# Designing a nanobody against OCA1

The target is the putative tyrosine-protein phosphatase OCA1 from Clavispora lusitaniae.

Target sequence: MSASQAEHSVDPLENQRQITRAPDRRIIPPLNFCPVEKQLYRSGQPSIINQSFLQQLHLKTILWLASEEPMEDFLDYCSAQNINIEFVGMINDYNYTNINPWDSLDERTIQNALELICNKENYPLLVCCGMGRHRTGAVIGCLRRLQGWNLASVSEEYRRFSGARGGRILVELLIESFDVSSVSSDPDKLPDFLKKSVHEKK

Starting nanobody, numbered sequentially rather than by an antibody scheme: QVQLQESGGGLVEAGGSLRLSCLGSGLVSEILARGWFRQAPGKEREFVASIVVKYGDTNYADSVKGRFTISRDNAKNTVYLQMSSLKPEDTAVYYCAGILARFRRVWGQGTQVTVSS

A model of the two together, with the target as the first chain:
């Protein structure tokens, strides 16, 4: 191992990157990350390893549907970037979210999430839960119903991110049953992609 | 409205069996899924089992797989939890639950199951 440092482990380009103090060149998205609409994104729970990726989104708000709190270093990152975290999922009576697909899914939670999505002042906006599957999928599915998507398209999108778990069928039935007229919004604050859907006669 | 009432709890020896029942009444057509949850002293309430009413899909917590079976009798508006190979750690208050259309939920009052060693 004597004089082989340059030949075996390190090329000049790697050393140059360290000297410049640039962020790690790896850009790692959160699990299940996907654009939903302009400046609206969905994913599993982000952490500090995703910070280079999230920086590119210029997020203003993260809608946090998971019941567990973010890691402290991620909270520090969000504070430093002036990213607002809206803790919608932590308001439930049961405390079983990792083992019970029912606990985070109530009407008020969905309504509160959609009200935040219906306000352009929150954008760019990331919607996330633990894995980006059931809770995130329920909120986005209900959004698609608000947008007037047919049920086959809503279910296809939900299934793409949630996988083939048995609880998936229940969440699809709940999305179908959601009362889209129950969502309050300020017409002056609607993001562009919702203006026709929400304000057309129902 | 939908109401749920549990029955069948009690004291049983380890290795024994017990069958819980959950009778549904009222507007039961609104129920999309029914399930069982339990809460042991000093612990959080946890999911045990569920069944989707329309399709019969079941789901179980890992801790009870192979020992507990959820089933239904639609004619009686009743859901059952057959518990076998019971362990002292199964001791808890067992709650029947339903999830209804529009993300609504309903709970029973709970029934005590005690498994002696």
């Amino acid at each position: 191992m004597s004089a082989s440092q340059a030949e075996h482990s390190v090329d000049p380009l790697e050393n140059q990157r360290q000297i410049t103090r640039a962020p790690d060149r790896r850009i790692i998205p959160p699990l299940n990350f996907c654009p939903v609409e302009k400046q609206l994104y969905r994913s599993g729970q982000p952490s500090i390893i995703n910070q280079s990726f999230l920086q590119q989104l210029h997020l203003k708000t993260i809608l946090w549907l998971a019941s567990e709190e973010p890691m402290e270093d991620f909270l520090d990152y969000c504070s430093a970037q002036n990213i607002n975290i809206e803790f919608v999922g932590m308001i439930n009576d049961y405390n079983y979210t990792n083992i019970n697909p029912w606990d985070s899914l109530d009407e008020r939670t969905i309504q509160n999430a959609l009200e935040l999505i219906c306000n352009k002042e929150n954008y760019p906006l990331l919607v996330c839960c633990g894995m980006g599957r059931h809770r995130t999928g329920a909120v986005i599915g209900c959004l698609r119903r608000l947008q007037g998507w047919n049920l086959a398209s809503v279910s296809e999108e939900y299934r793409r991110f949630s996988g083939a778990r048995g609880g998936r069928i229940l969440v699809e039935l709940l999305i179908e049953s959601f009362d889209v007229s129950s969502v309050s919004s300020d017409p002056d604050k609607l993001p562009d992609f919702l203006k026709k859907s929400v304000h057309e006669k129902k | 409205q939908v109401q749920l009432q549990e029955s069948g709890g009690g004291l049983v020896e380890a290795g024994g069996s017990l069958r819980l029942s959950c009778l549904g009444s009222g507007l039961v057509s609104e129920i999309l899924a029914r399930g069982w949850f339990r809460q042991a002293p000093g612990k959080e309430r946890e999911f045990v089992a569920s069944i989707v009413v329309k399709y019969g899909d079941t789901n179980y917590a890992d801790s009870v797989k192979g020992r507990f079976t959820i089933s239904r009798d639609n004619a009686k508006n009743t859901v059952y939890l057959q518990m076998s190979s019971l362990k002292p750690e199964d001791t808890a208050v067992y709650y029947c639950a339903g999830i209804l259309a529009r993300f609504r939920r309903v709970w029973g009052q709970g029934t005590q199951v005690t498994v002696s060693s």

All structures and changes in binding here come from computation, not experiment.

## CDR3 and its neighboring loops

What does A101→T/R102→G do in the binder's CDR3? A101 only grazes target S177, while R102 forms a salt bridge with target E107 and a backbone hydrogen bond to S177.

Predicted binding is improved, and both substitutions are kept. T101 rests against S177, while G102 gives up arginine's bonds. Threonine's extra bulk or glycine's flexibility may outweigh that loss.

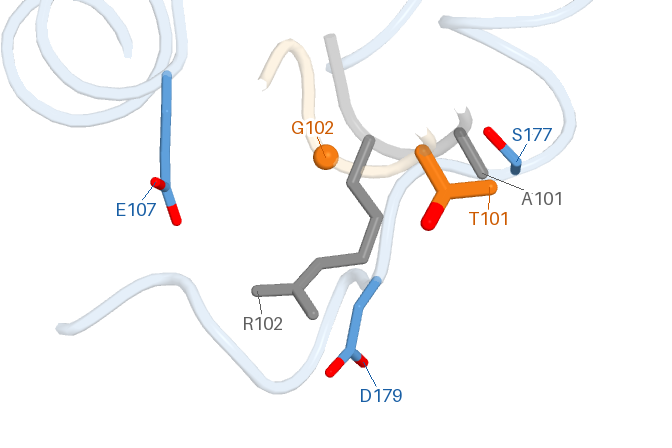
A101→T/R102→G near target E107, S177 and D179, with old side chains gray, new ones orange and target residues blue. These views use one predicted model apiece and draw its polar contacts as dashes; the text goes by what most predictions agree on, which may be fewer bonds.

How does R34→K/D57→N fare on this new background? In CDR1, R34 brushes target W102; in CDR2, D57 lies against target I169.

The variant ranks better and becomes the best design so far. K34 and N57 touch those same partners only lightly, so the contacts offer no clear explanation. Removing a charge beside hydrophobic I169 may help.

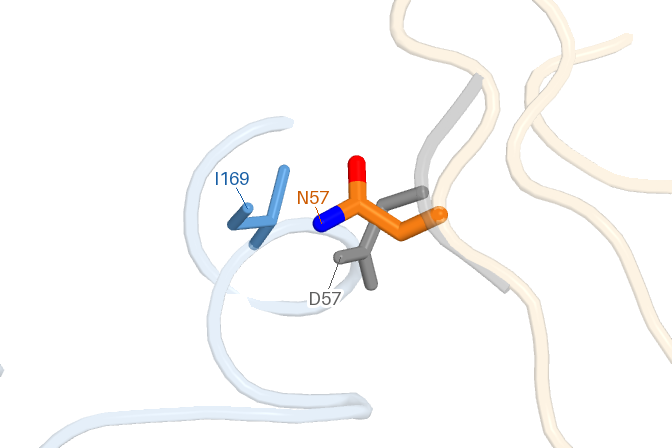
D57→N beside target I169.

What follows from G98→D/R104→Y in CDR3? G98 sits just within reach of target W102, and R104 leans on target E107.

Predicted affinity decreases sharply, and the binder cannot be placed reliably. Aspartate may crowd a space suited to glycine, or tyrosine may remove a useful positive charge near E107.

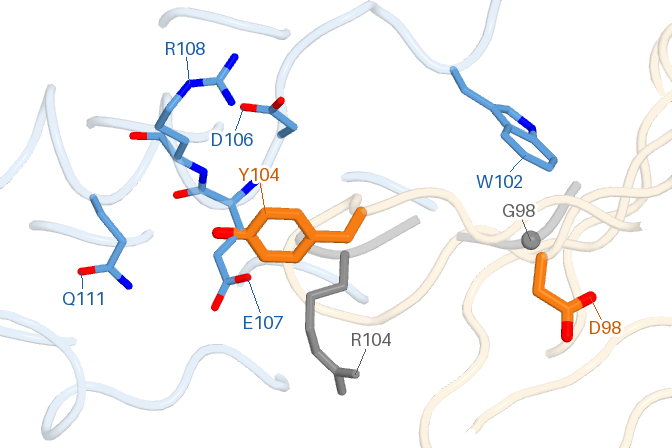
G98→D/R104→Y laid onto the earlier design's pose, near target W102, D106 and E107.

## CDR2 and the target's hydrophobic surface

How does CDR2 respond to S50→G/Y55→P? S50 lies against target W102 and hydrogen-bonds to it, while Y55 covers target I169 and L173.

This pair comes out behind in the prediction. G50 has no stable contact and P55 reaches only I169, although binder G102 gains a backbone hydrogen bond to target S177. Thinner packing on W102 and L173 is a plausible cause.

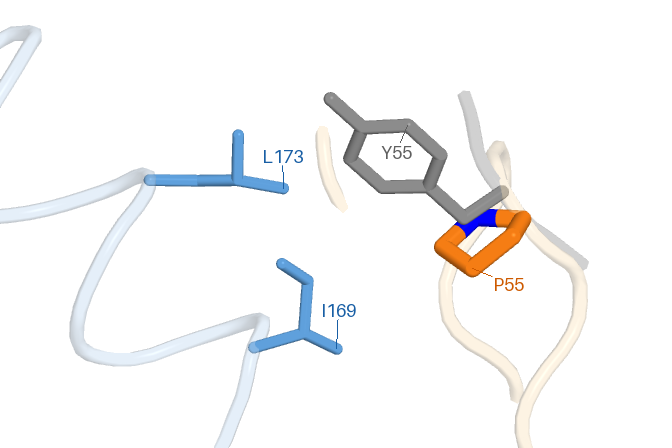
Y55→P beside target I169 and L173.

What happens with Y55→R/F103→Y? Binder Y55 contacts target I169 and L173. In CDR3, F103 nestles among target D106, I110, A138, C142, L174 and F178, its backbone hydrogen-bonded to that of target E107.

The variant ranks far worse, and no dependable pose emerges. The largely nonpolar pocket may not accommodate a hydroxyl, and arginine may suit the hydrophobic helix poorly; either could be responsible.

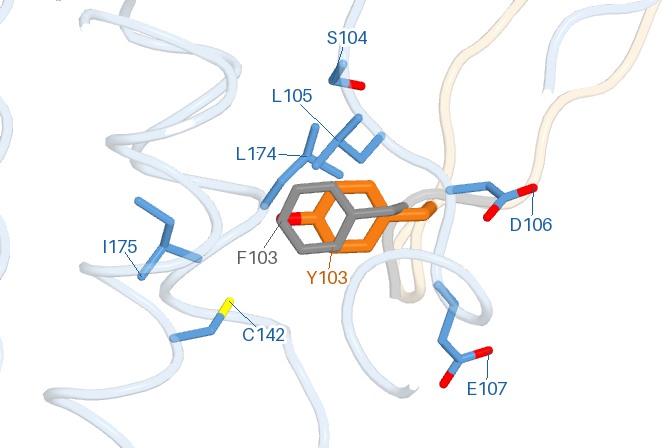
F103→Y among target residues including D106, E107, C142 and L174.

## The base of CDR3 and the region around target W102

What is the effect of A97→M/R105→L, at opposite ends of CDR3? A97 sits against target W102, and R105 hydrogen-bonds to the backbone of target L105.

The pair is predicted to destabilize the complex greatly. The binder adopts a different pose, with M97 skimming target L170 and L173 and the new leucine meeting target D103. Methionine may be too large beside W102, and a leucine side chain cannot replace the hydrogen bond.

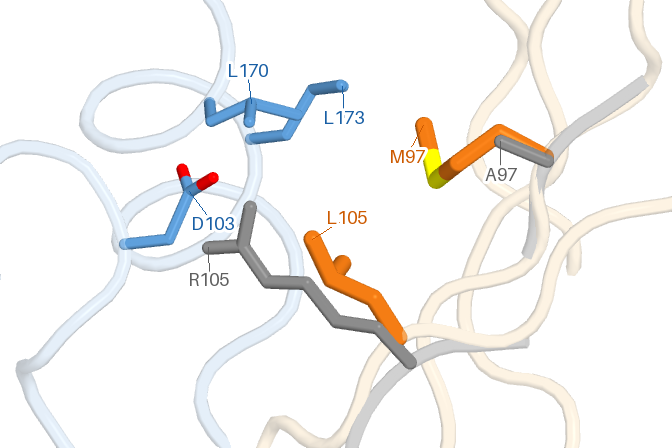
A97→M/R105→L near target D103, L170 and L173, with the old binder laid onto the new pose.

What if two CDR3 glycines become acidic, in G98→D/G102→E? G98 lightly touches target W102, as G102 does target E107 and S177.

Predicted binding is much reduced, with no trustworthy placement. E102 could be repelled by E107. Both variants containing G98→D fare badly, which casts suspicion on it without isolating it.

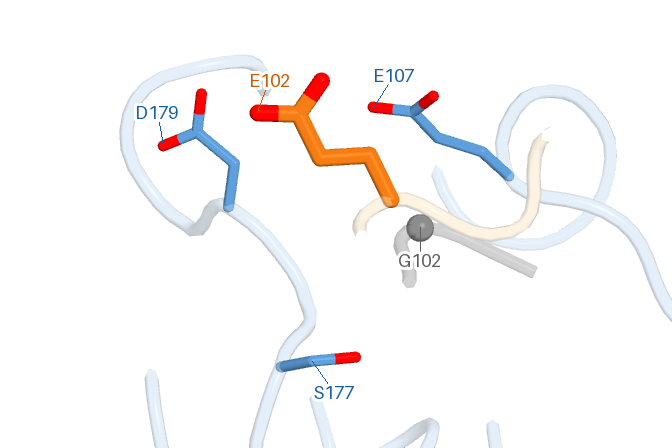
G102→E near target E107, S177 and D179.

Where does L32→Y/R105→N lead? In CDR1, L32 fits against target L170, L173 and L174, while binder R105 bonds to the backbone of target L105.

Predicted affinity decreases, and the pose shifts. Y32 contacts target S177 and hydrogen-bonds to target E176, N105 makes only glancing contacts, and binder A33 leaves target W102 and L170 for L173. The leucine patch may prefer a smaller, nonpolar partner, though losing arginine could also explain the shift.

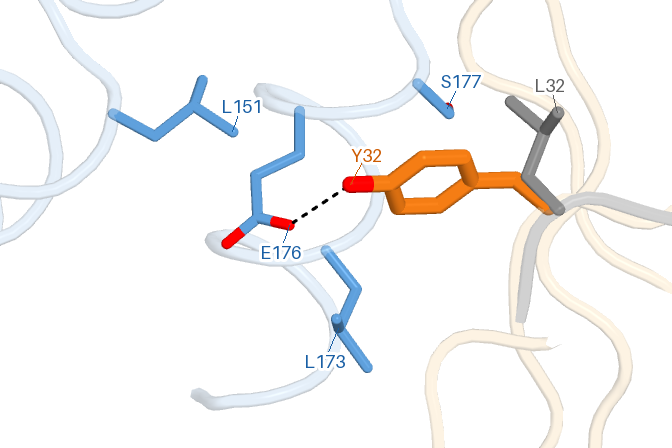
L32→Y near target L173, E176 and S177, with the old binder laid onto the new pose.

How does S50→T/R105→Q compare with the best design so far? Both original binder residues make hydrogen bonds, S50 to target W102 and R105 to the backbone of target L105.

It falls far behind in the prediction. T50 now meets target L173, and Q105 hydrogen-bonds to target N100. These new partners suggest a displaced binder, perhaps because threonine is branched or glutamine lacks arginine's reach and charge.

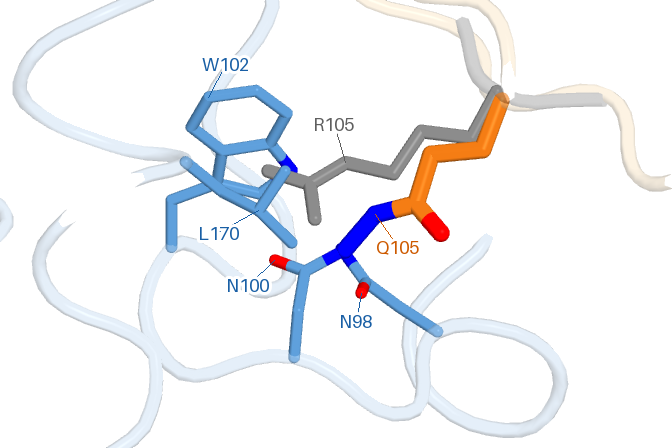
R105→Q near target N98, N100 and W102, with the old binder laid onto the new pose.

What comes of I99→Q/L100→G in CDR3? I99 bridges target W102, L170 and L174, whereas L100 hardly reaches L174.

The variant ranks worse. Both positions keep their partners and binder R105 adds contact with W102, so lost contacts are not the explanation. Polar glutamine may match this greasy surface less well, or glycine may loosen the loop.

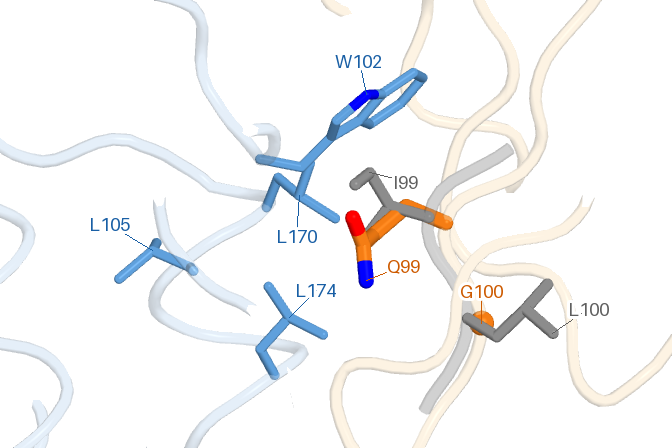
I99→Q/L100→G near target W102, L170 and L174.

What do the aromatic side chains of A97→W/R104→Y bring? Binder A97 touches target W102, and binder R104 lies along target E107.

Predicted binding is greatly reduced. W97 contacts target N100 and W102, and Y104 stays on E107, but binder F103 loses its backbone hydrogen bond to E107. The added bulk may push CDR3 out of position.

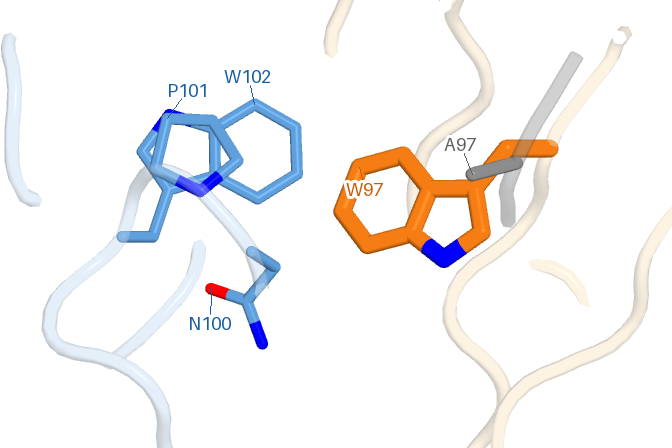
A97→W beside target N100, P101 and W102.

And what of aliphatic side chains in CDR2, with S50→L/Y55→I? S50 hydrogen-bonds to target W102, and Y55 spans target I169 and L173.

There is a large decrease in predicted affinity. L50 touches W102 without the hydrogen bond, I55 retains only I169, and binder A33 loses W102. New CDR3 contacts with target I175 and S177 apparently cannot compensate.

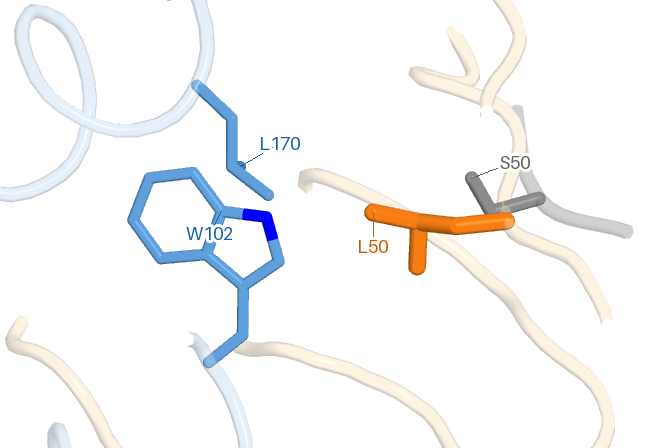
S50→L near target W102 and L170.

How does the complex take G35→F/I99→L? In CDR1, G35 makes faint contact with target W102, while CDR3's I99 presses against target W102, L170 and L174.

These substitutions are predicted to destabilize it severely. F35 reaches target P101 and W102, but binder L99 and A33 no longer contact W102. Target E107 also loses its bond to binder F103 and its contact with binder R104. The new ring may act as a wedge, although leucine's different shape could contribute.

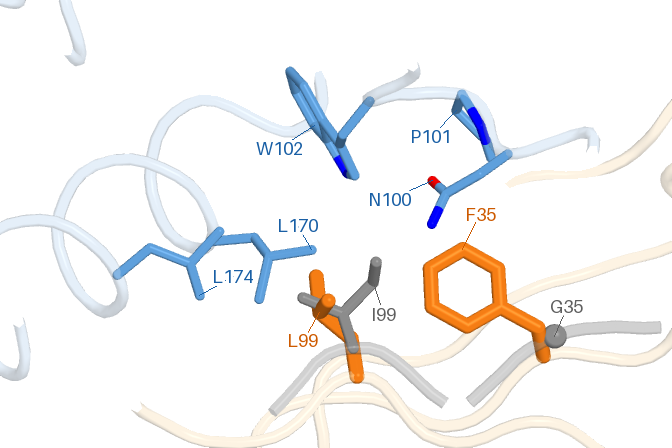
G35→F/I99→L near target P101, W102, L170 and L174.

What does S50→D/R104→K do? Binder S50 is hydrogen-bonded to target W102, and binder R104 rests on target E107.

Predicted binding is essentially unchanged, and the pair is not carried forward. D50 preserves the packing and hydrogen bond with W102, K104 stays against E107, and binder R105 gains contact with W102. Each replacement seems to retain the relevant chemistry: a compact hydrogen-bond acceptor at 50 and a positive charge at 104.

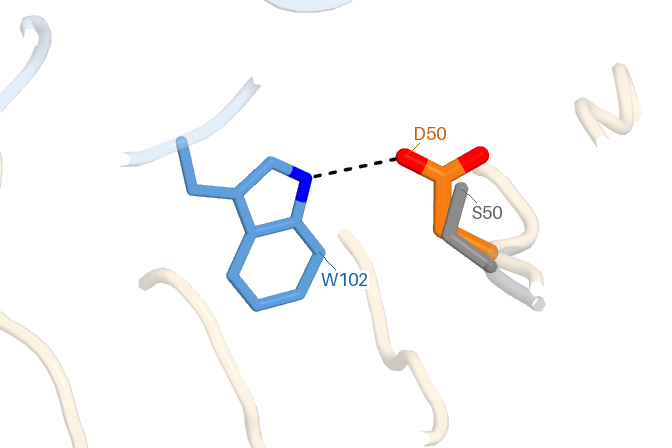
S50→D beside target W102.

What results from N57→M/R105→V? In CDR2, N57 just brushes target I169; in CDR3, R105 bonds to the backbone of target L105.

The variant ranks far worse than the best design so far. M57 settles against I169, but V105 makes no lasting contact. Every variant replacing R105 falls behind, which suggests that arginine matters, though it is never changed alone.

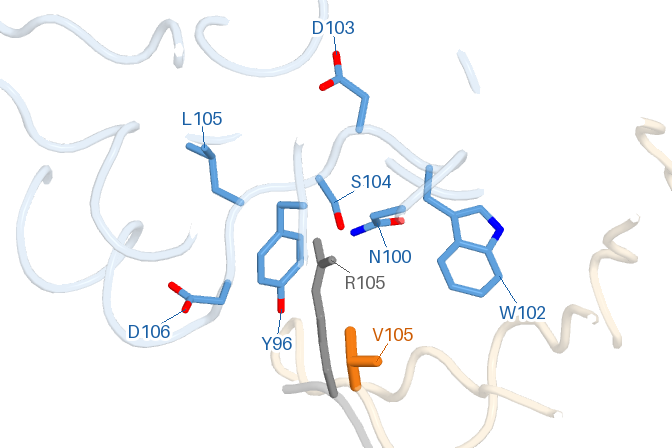
R105→V near target W102, D103, L105 and D106.

## The whole interface

The best design overall carries R34→K/D57→N/A101→T/R102→G. It ranks far better than the starting nanobody, and its interface is predicted with moderate confidence.

Final sequence: QVQLQESGGGLVEAGGSLRLSCLGSGLVSEILAKGWFRQAPGKEREFVASIVVKYGNTNYADSVKGRFTISRDNAKNTVYLQMSSLKPEDTAVYYCAGILTGFRRVWGQGTQVTVSS

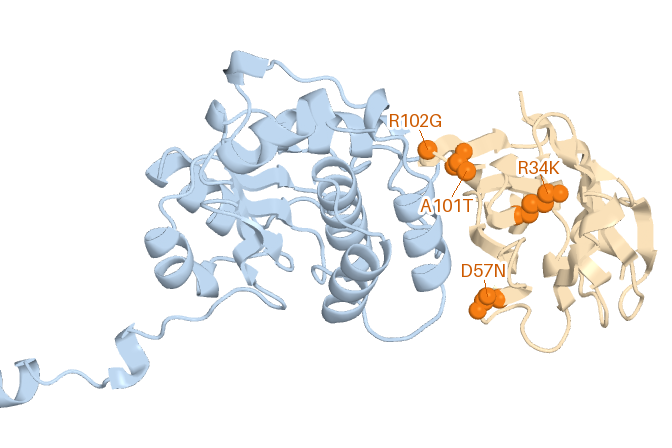
The final complex, with the target pale blue, the binder pale orange and side chains that differ from the start as orange spheres.

The predictions favor a binder that surrounds target W102 and covers the helical patch of target I169, L170, L173 and L174. Hydrophobic binder residues L32, Y55 and I99 cover that patch, while F103 fills a largely nonpolar pocket and bonds to the backbone of target E107. Around W102, they favor small residues at binder positions 35, 97 and 98, and serine or aspartate at 50. Further along CDR3, they favor T101 together with G102, a positive side chain at 104 and arginine at 105.

They disfavor bulk beside target W102, added polarity at binder positions 99 and 103, acids replacing the CDR3 glycines, and the loss of binder Y55 or R105. Because all substitutions come in pairs, each single-position preference remains an inference.